Nanobody variants against a Bacillales Knr4/Smi1-like protein

The target, a Knr4/Smi1-like domain-containing protein from Bacillales: MKFSIMKDNTSLQFTPIKNDEVEQVEGELGIVFPKELKLFLTEIGYGSFVGEEELDENCVLSPASIRDFRFRQGFFDAYPNYDVENKIIFFIGWESVPFSIELTDGEQNAVYDNEKKIANSLEEFLLKIIEDPEYFQRD

The starting nanobody: QLQLVESGGGLVQAGGSLRLSCTASGSVSIMGWFRQGPGKEREFVASITRYRGPTYYVDSVKGRFTISRDNAKNTLYLQMNSLKSEDTAVYYCAAGNFASPPSYIHWGKGTRVTVSS

Computed backbone of the complex, before any changes:
């Protein structure tokens, strides 16, 4: 529906997430996922915009990985502390840069590189990635 | 079907050095080293992301071990200096990705390091 362009792209191999799995992780984190993120995860899923074998760059994290990043589990302990108020890491971009989405109730949820807003909505962010995988690359 | 092949293990005297290598059959995001000493559980040693993300080390090896990787060769290295008998273990190369759950770790077969006093 909202992300229908993603469903028609046969080169993208995303794994849809059941609503129950999203709700389970929401409970574990003590948060409510932003509407755009929850919709994307349930309709399209987690995966990489650069291919199945590249589940490490330009990728949307599964709910379990979002949880594990927040809790610094396993290899995610290697990242700096990104425990920022009212945002959650949901995406690993080019060169392993983590991106966050704001935890707001609106129809649009802004996306951030640390404290810098880089998109006004998840949809805007994802469309830019689809058109140019390096669009948000740091200098 | 990702394959990880370690090399560089061996016998070394305390205070000595070894360099471990691990070659991956494909591109991976996070690589690291774990080790398992006699009668012990496997423990994390060090990790490094594919691109200039932070390196991480368990406290017992900080200042003595250096992790690095060559992305063009899909190869991970561990330079081990000032080795101690407690570093005796089988060292395992490990690789994971970000999008799937992190419990999704691929393991090499290991390379044995023995530190004699």
């Amino acid at each position: 529906m909202k992300f229908s362009i993603m469903k028609d792209n046969t080169s993208l191999q995303f794994t849809p997430i059941k609503n129950d799995e999203v709700e389970q992780v929401e409970g574990e984190l003590g948060i409510v996922f932003p509407k755009e993120l929850k919709l994307f995860l349930t309709e399209i899923g987690y995966g990489s915009f650069v291919g199945e074998e590249e589940l490490d760059e330009n990728c949307v994290l599964s709910p379990a990985s979002i949880r594990d990043f927040r809790f610094r589990q396993g290899f995610f302990d290697a990242y700096p502390n990104y425990d920022v108020e009212n945002k959650i890491i949901f995406f690993i971009g080019w060169e392993s840069v983590p991106f966050s989405i704001e935890l707001t109730d609106g129809e649009q949820n802004a996306v951030y590189d640390n404290e810098k807003k880089i998109a006004n909505s998840l949809e805007e962010f994802l469309l830019k990635i689809i058109e140019d995988p390096e669009y948000f690359q740091r200098d | 079907q990702l394959q990880l092949v370690e090399s560089g293990g061996g016998l070394v005297q305390a205070g000595g050095s070894l360099r471990l290598s691990c070659t991956a059959s494909g591109s991976v995001s996070i690589m690291g080293w774990f080790r398992q000493g006699p009668g012990k559980e496997r423990e994390f040693v060090a990790s490094i992301t594919r691109y200039r993300g932070p390196t991480y080390y368990v406290d017992s090896v900080k200042g003595r071990f250096t992790i690095s990787r060559d992305n063009a060769k899909n190869t991970l290295y561990l330079q081990m200096n000032s080795l101690k008998s407690e570093d005796t273990a089988v060292y395992y190369c490990a690789a994971g990705n970000f999008a799937s759950p992190p419990s999704y770790i691929h393991w090499g077969k290991g390379t044995r390091v023995t530190v004699s006093s």

The site on the target includes an acidic loop from Glu53 to Glu57, an aromatic loop carrying Phe75, Phe76 and Tyr79, strand residues such as Cys59, Ile92 and Trp94, and a helix bearing Ser65. All structures and binding outcomes here are computed, not measured. Numbering is sequential along each chain and follows no antibody scheme. Mutations are always in the binder, and the residues they are said to touch are the target's.

1. Is it bad news for binding to put tyrosine in place of Ser27, which has no steady target contact, and arginine in place of Tyr51, which grazes target Glu57? Prediction: yes, binding suffers, and the start remains the running best. The variant cannot be placed reliably on the target, so contacts do not explain the loss, and neither mutation can be blamed alone.

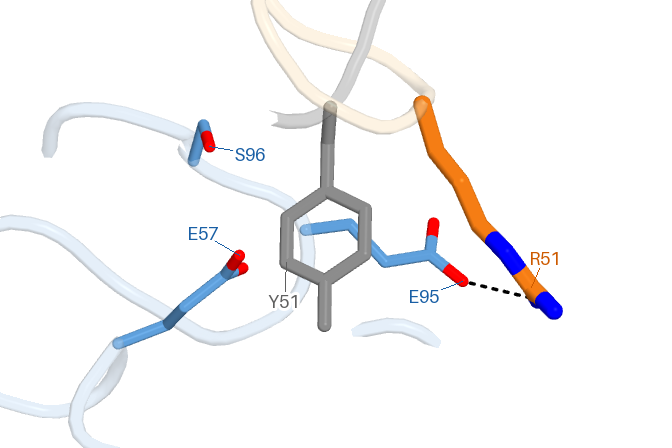
Arginine (new, orange) in place of Tyr51 (old, gray), with target Glu57, Glu95 and Ser96 in blue. Only one of the repeated predictions is pictured each time, with dashes for its possible hydrogen bonds; a bond that most other predictions lack is treated as absent in the text.

2. Binder Phe98 rests against target Asp56, Phe76, Tyr79 and Ile92, while its backbone hydrogen-bonds to Leu55 and Ser65. What is the expected affinity change with threonine in place of Phe98? Prediction: a large decrease. No dependable binding arrangement emerges. A small, polar side chain probably cannot cover this largely hydrophobic patch as the ring does.

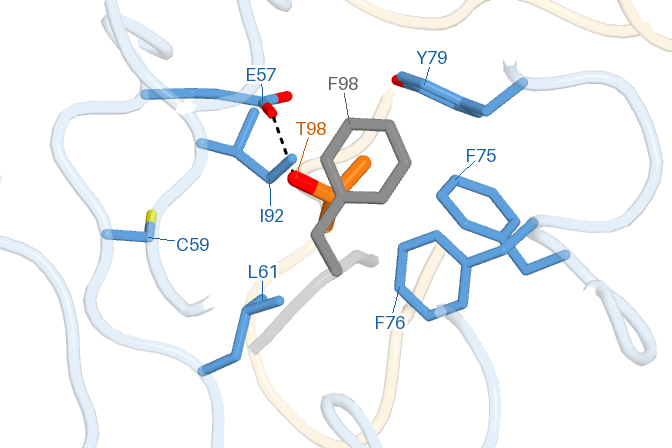
Threonine in place of Phe98, with target Phe75, Phe76, Tyr79 and Ile92.

3. Binder Arg50 forms a salt bridge with target Glu54. Does glycine in place of Arg50 enhance affinity over the running best? Prediction: no, affinity is greatly diminished. The variant's position on the target is uncertain. Glycine cannot make the bridge, but it also loosens the backbone, so lost charge need not be the cause.

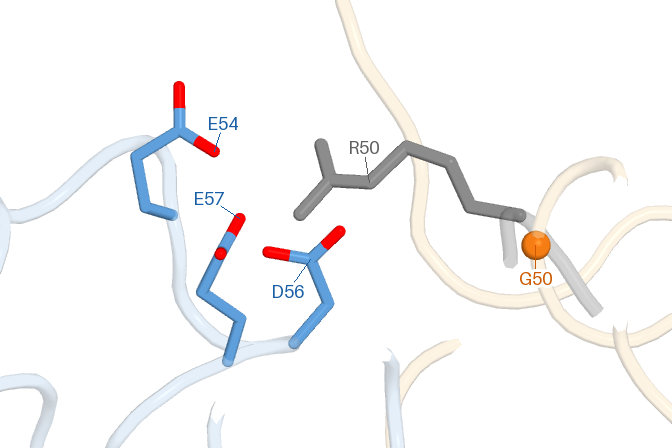
Glycine in place of Arg50, overlaid on the earlier pose, with target Glu54, Asp56 and Glu57.

4. Binder Tyr51 only brushes target Glu57, and binder Tyr104 has no lasting partner. Does binding suffer with arginine in place of Tyr51 and lysine in place of Tyr104? Prediction: no, binding rises sharply, and this variant becomes the running best. Arg51 lies against target Glu54 and forms a salt bridge with Glu57, while Lys104 just reaches Tyr46. Added positive charge plausibly suits this acidic target, though neither mutation can take the credit alone.

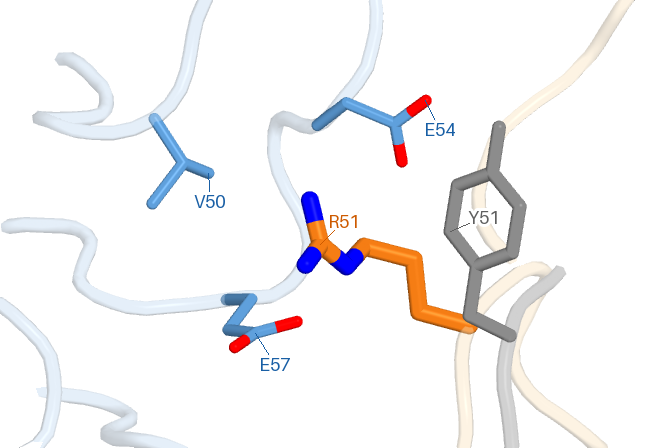
Arginine in place of Tyr51, the old binder overlaid on the new pose, with target Glu54 and Glu57.

5. Binder Asn97 sits against target Leu55. How is affinity expected to change with isoleucine in place of Asn97? Prediction: it falls steeply. Ile97 only skims target Asp56, and backbone hydrogen bonds vanish from binder Phe98 to target Leu55 and from binder Ala99 to target Ser65. The branched side chain may distort the binding loop.

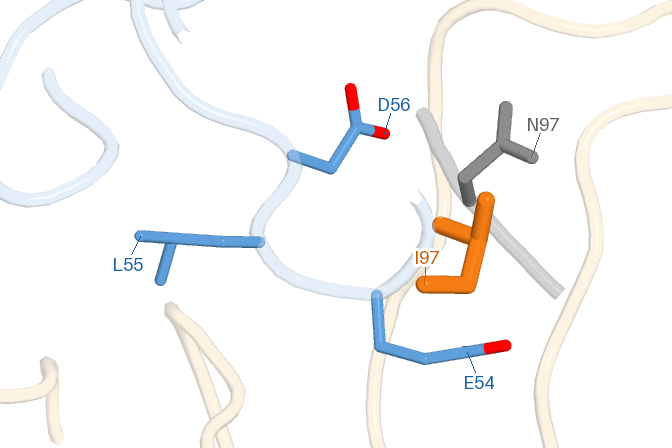
Isoleucine in place of Asn97, with target Glu54, Leu55 and Asp56.

6. Binder Ser29 hydrogen-bonds to the backbone of target Glu53 and touches Asp56, while binder Gly96 grazes target Phe75. Do asparagine in place of Ser29 and isoleucine in place of Gly96 enhance affinity? Prediction: no, it is much diminished. Asn29 bonds to the backbone of target Leu55 and Ile96 meets Phe75, but binder Phe98 trades its backbone bonds to Leu55 and Ser65 for one to Asp56. The new contacts may come at the cost of displacing that loop.

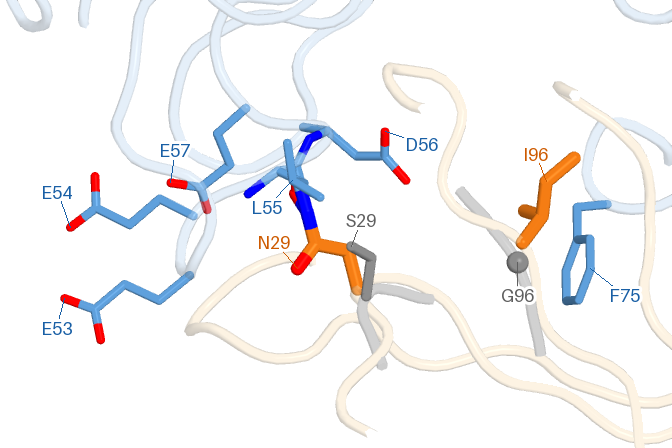
Asparagine in place of Ser29 and isoleucine in place of Gly96, with target Glu53, Leu55, Asp56 and Phe75.

7. Binder Pro54 makes only glancing contact with target Glu95 and Ser96. Is isoleucine in place of Pro54 bad news for binding? Prediction: no, binding rises, and the mutation joins the running best. Ile54 settles against target Glu95, binder Tyr56 gains a hydrogen bond to Tyr79, and binder Ile30 replaces Ser29 against Asp56. Fuller packing, or release from proline's backbone constraint, may let the nanobody seat better.

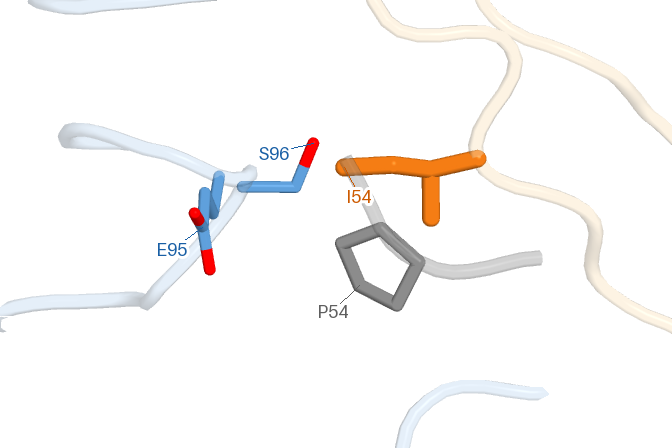
Isoleucine in place of Pro54, with target Glu95 and Ser96.

8. Binder Phe98 still lies among target Asp56, Phe76, Tyr79 and Ile92. What affinity change is expected from asparagine in place of Phe98? Prediction: a large decrease. Asn98 hydrogen-bonds to the backbones of target Leu55 and Asp56 and still touches Phe76 and Ile92, but it loses Tyr79, and the bond from binder Tyr56 to that residue goes too. Polar bonds apparently cannot make up for a buried aromatic ring.

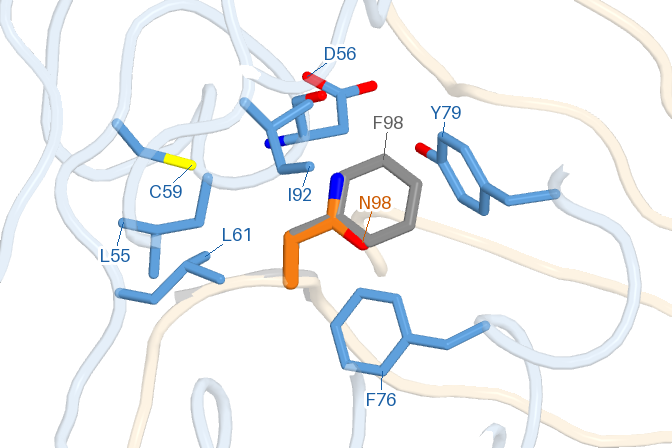
Asparagine in place of Phe98, with target Leu55, Asp56, Phe76, Tyr79 and Ile92.

9. Binder Arg52 forms a salt bridge with target Glu57 and touches Trp94 and Glu95; binder Ile54 also meets Glu95. Do isoleucine in place of Arg52 and valine in place of Ile54 enhance affinity? Prediction: no, it is comparable, and the running best stands. Ile52 contacts target Glu57 and Glu95, Val54 adds Ser96, and binder Arg51 picks up Trp94. This packing may offset the missing bridge.

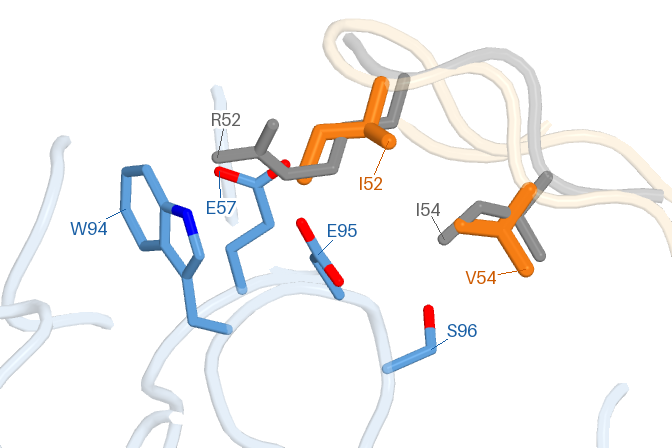
Isoleucine in place of Arg52 and valine in place of Ile54, with target Glu57, Trp94, Glu95 and Ser96.

10. In the running best, now carrying Ile54, Asn97 still leans on target Leu55. Does isoleucine in place of Asn97 hurt binding in this setting? Prediction: yes, badly. Ile97 hardly reaches target Asp56, and binder Ile30, Thr49 and Arg50 all lose contacts with that aspartate. Position 97 seems to influence how much of the binder meets the acidic loop.

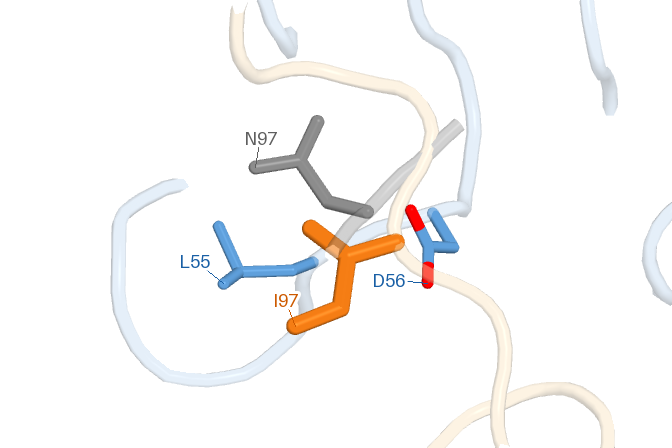
Isoleucine in place of Asn97, with target Leu55 and Asp56.

11. Binder Ala99 touches target Cys59 and bonds through its backbone to Ser62 and Ser65; binder Pro101 rests on Tyr46 and Ser62. What is the expected affinity change with methionine in place of Ala99 and phenylalanine in place of Pro101? Prediction: a steep drop. Met99 spreads onto target Tyr46, Gly47, Ser48 and Leu55, while Phe101 moves to Phe75 and Phe76. That change of partners suggests the added bulk rearranges the loop.

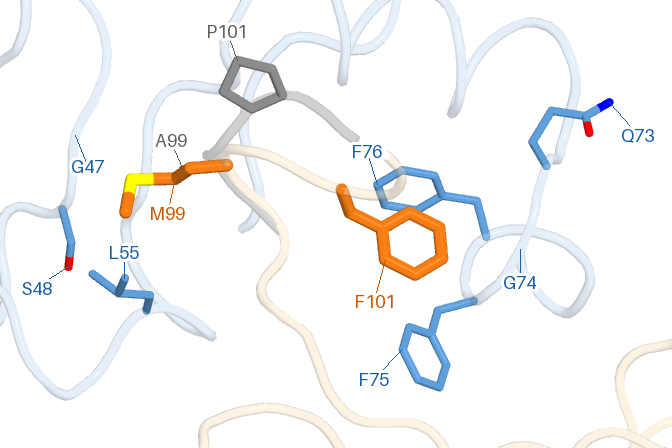
Methionine in place of Ala99 and phenylalanine in place of Pro101, with target Gly47, Leu55, Phe75 and Phe76.

12. Binder Ala94 packs against target Phe75. Does glycine in place of Ala94 enhance affinity over the running best? Prediction: no, it is diminished. Gly94 keeps only faint contact with the ring, so the alanine methyl group probably supplies useful hydrophobic packing.

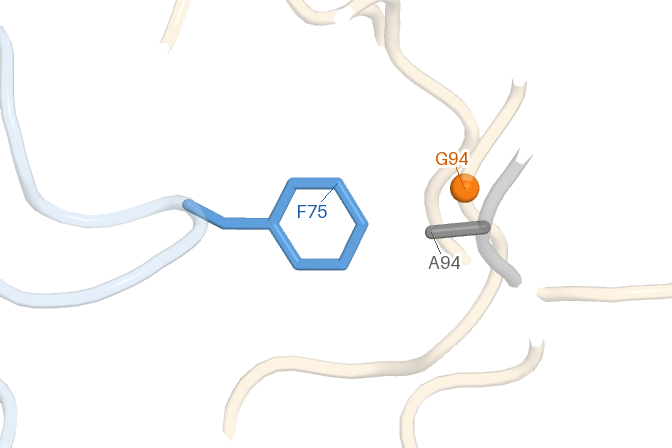
Glycine in place of Ala94, with target Phe75.

13. Binder Ile30 contacts target Asp56 and Phe75, while binder Ala99 sits by Cys59 and bonds to Ser62 and Ser65. Are leucine in place of Ile30 and phenylalanine in place of Ala99 bad news? Prediction: yes, binding suffers heavily. Leu30 merely brushes target Ser96. Phe99 reaches the hydrophobic patch around target Leu61, Phe76 and Ile92 but gives up the serine hydrogen bonds, which suggests a loop pulled out of position. Either mutation could contribute.

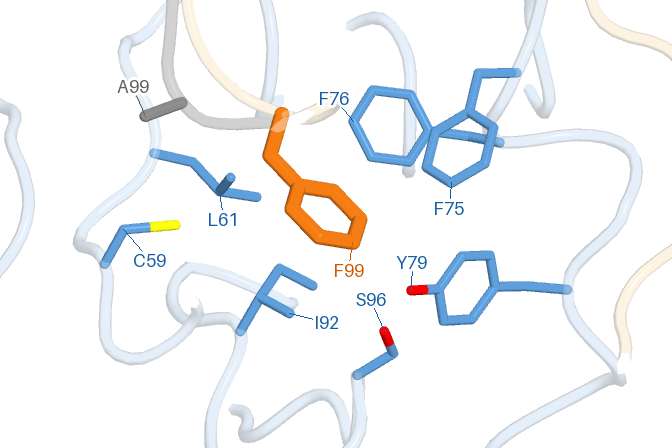
Phenylalanine in place of Ala99, with target Cys59, Leu61, Phe76, Tyr79 and Ile92.

14. Binder Ser29 now grazes target Leu55 and Asp56, and binder Asn97 rests on Leu55. How should affinity change with aspartate in place of Ser29 and glutamine in place of Asn97? Prediction: it decreases greatly. Asp29 meets target Asp56, Gln97 finds no stable partner, and binder Arg52 loses its salt bridge. Repulsion between the aspartates, a poor fit of the longer amide, or both may be responsible.

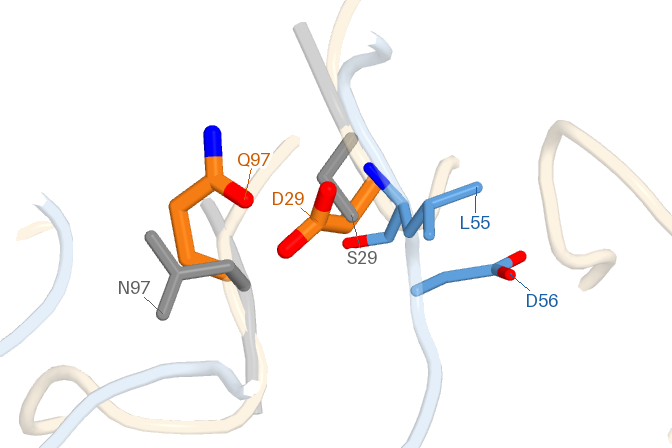
Aspartate in place of Ser29 and glutamine in place of Asn97, with target Leu55 and Asp56.

15. Binder Arg52 engages target Glu57, Trp94 and Glu95, and binder Pro101 touches Tyr46 and Ser62. Is affinity enhanced by glutamate in place of Arg52 and serine in place of Pro101? Prediction: no, it is sharply diminished. Glu52 makes only a backbone hydrogen bond to target Glu95, and Ser101 has no persistent contact. A negative charge near two target glutamates is a likely liability, although this variant does not isolate it.

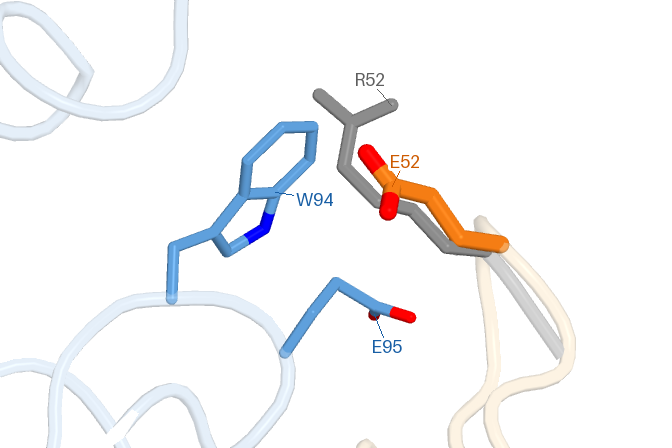
Glutamate in place of Arg52, the old binder overlaid on the new pose, with target Trp94 and Glu95.

16. Binder Arg50 now bonds to target Asp56 through its backbone, and binder Arg51 only skirts the acidic loop. Is it bad for binding to have serine in place of both Arg50 and Arg51? Prediction: no, it is neutral, and the running best is kept. Ser50 preserves the backbone bond, and Ser51 hydrogen-bonds to target Asp56 and Glu57. In this setting, small hydrogen-bond donors seem to serve as well as positive charges.

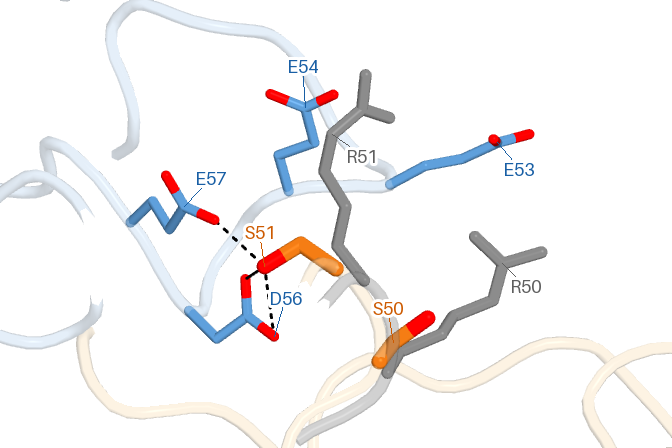
Serine in place of Arg50 and Arg51, with target Glu54, Asp56 and Glu57.

17. Binder Pro101 lies against target Tyr46 and Ser62, and binder Ile105 against Phe75. What affinity change is expected with glycine in place of Pro101 and aspartate in place of Ile105? Prediction: none to speak of, and neither is carried forward. Gly101 lightly touches target Ser62, Ser65 and Asp68, Asp105 still meets Phe75, and binder Arg52 switches its salt bridge from Glu57 to Glu95. Neither original side chain appears essential.

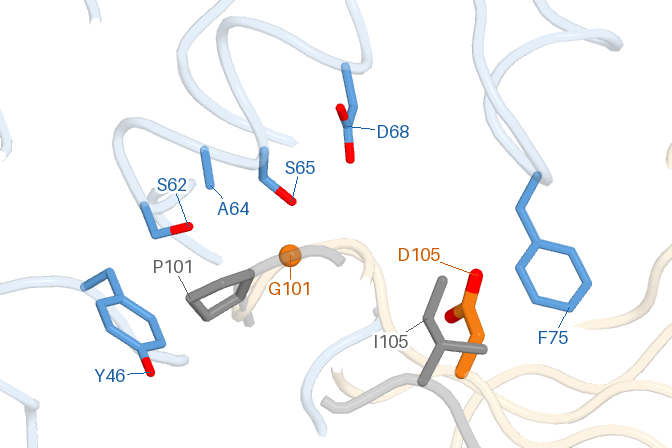
Glycine in place of Pro101 and aspartate in place of Ile105, with target Tyr46, Ser62, Asp68 and Phe75.

18. Binder Ser47 touches target Phe75, while binder Arg52 spans Glu57, Trp94 and Glu95. Do methionine in place of Ser47 and lysine in place of Arg52 enhance affinity? Prediction: no, it is diminished. Met47 stays on target Phe75, and Lys52 keeps the Glu57 bridge and Trp94 contact but loses Glu95. That lost packing, or crowding by methionine, might account for the decline.

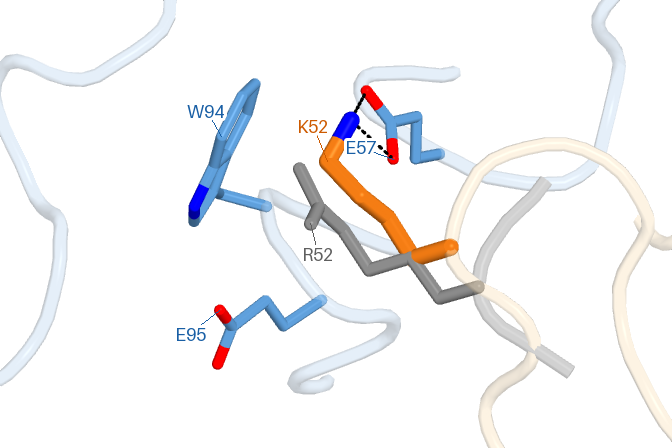
Lysine in place of Arg52, with target Glu57, Trp94 and Glu95.

The best design overall is variant 7, predicted to bind far better than the start. It carries arginine in place of Tyr51, isoleucine in place of Pro54 and lysine in place of Tyr104.

Its sequence: QLQLVESGGGLVQAGGSLRLSCTASGSVSIMGWFRQGPGKEREFVASITRRRGITYYVDSVKGRFTISRDNAKNTLYLQMNSLKSEDTAVYYCAAGNFASPPSKIHWGKGTRVTVSS

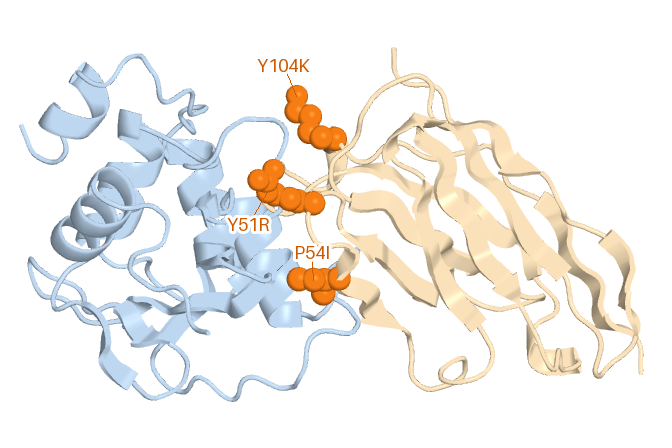
The final complex, with the target pale blue, the binder pale orange and side chains that differ from the start as orange spheres.

What does this target want from a binder? The predictions favor a closely fitted loop at binder positions 97 to 99: asparagine against target Leu55, phenylalanine among target Phe76, Tyr79 and Ile92, and a small alanine whose backbone bonds to target Ser62 and Ser65. They also favor hydrophobic cover for target Phe75, supplied by binder Ile30, Phe34, Phe44 and Ala94, and isoleucine over proline at binder position 54, beside target Glu95.

Binder Arg51 and Lys104 are favored as a pair, but individual positive charges look replaceable. Serines at binder positions 50 and 51 are tolerated together, as is isoleucine at 52 alongside valine at 54.

The predictions disfavor a small polar residue at binder position 98, isoleucine at 97, and glycine at 50 or 94. On the weaker evidence of paired mutations, they also disfavor bulk at binder positions 96 and 99, and acidic side chains at 29 and 52, which face the target's own acids. Extra contacts do not appear to pay when they cost the central loop its fit.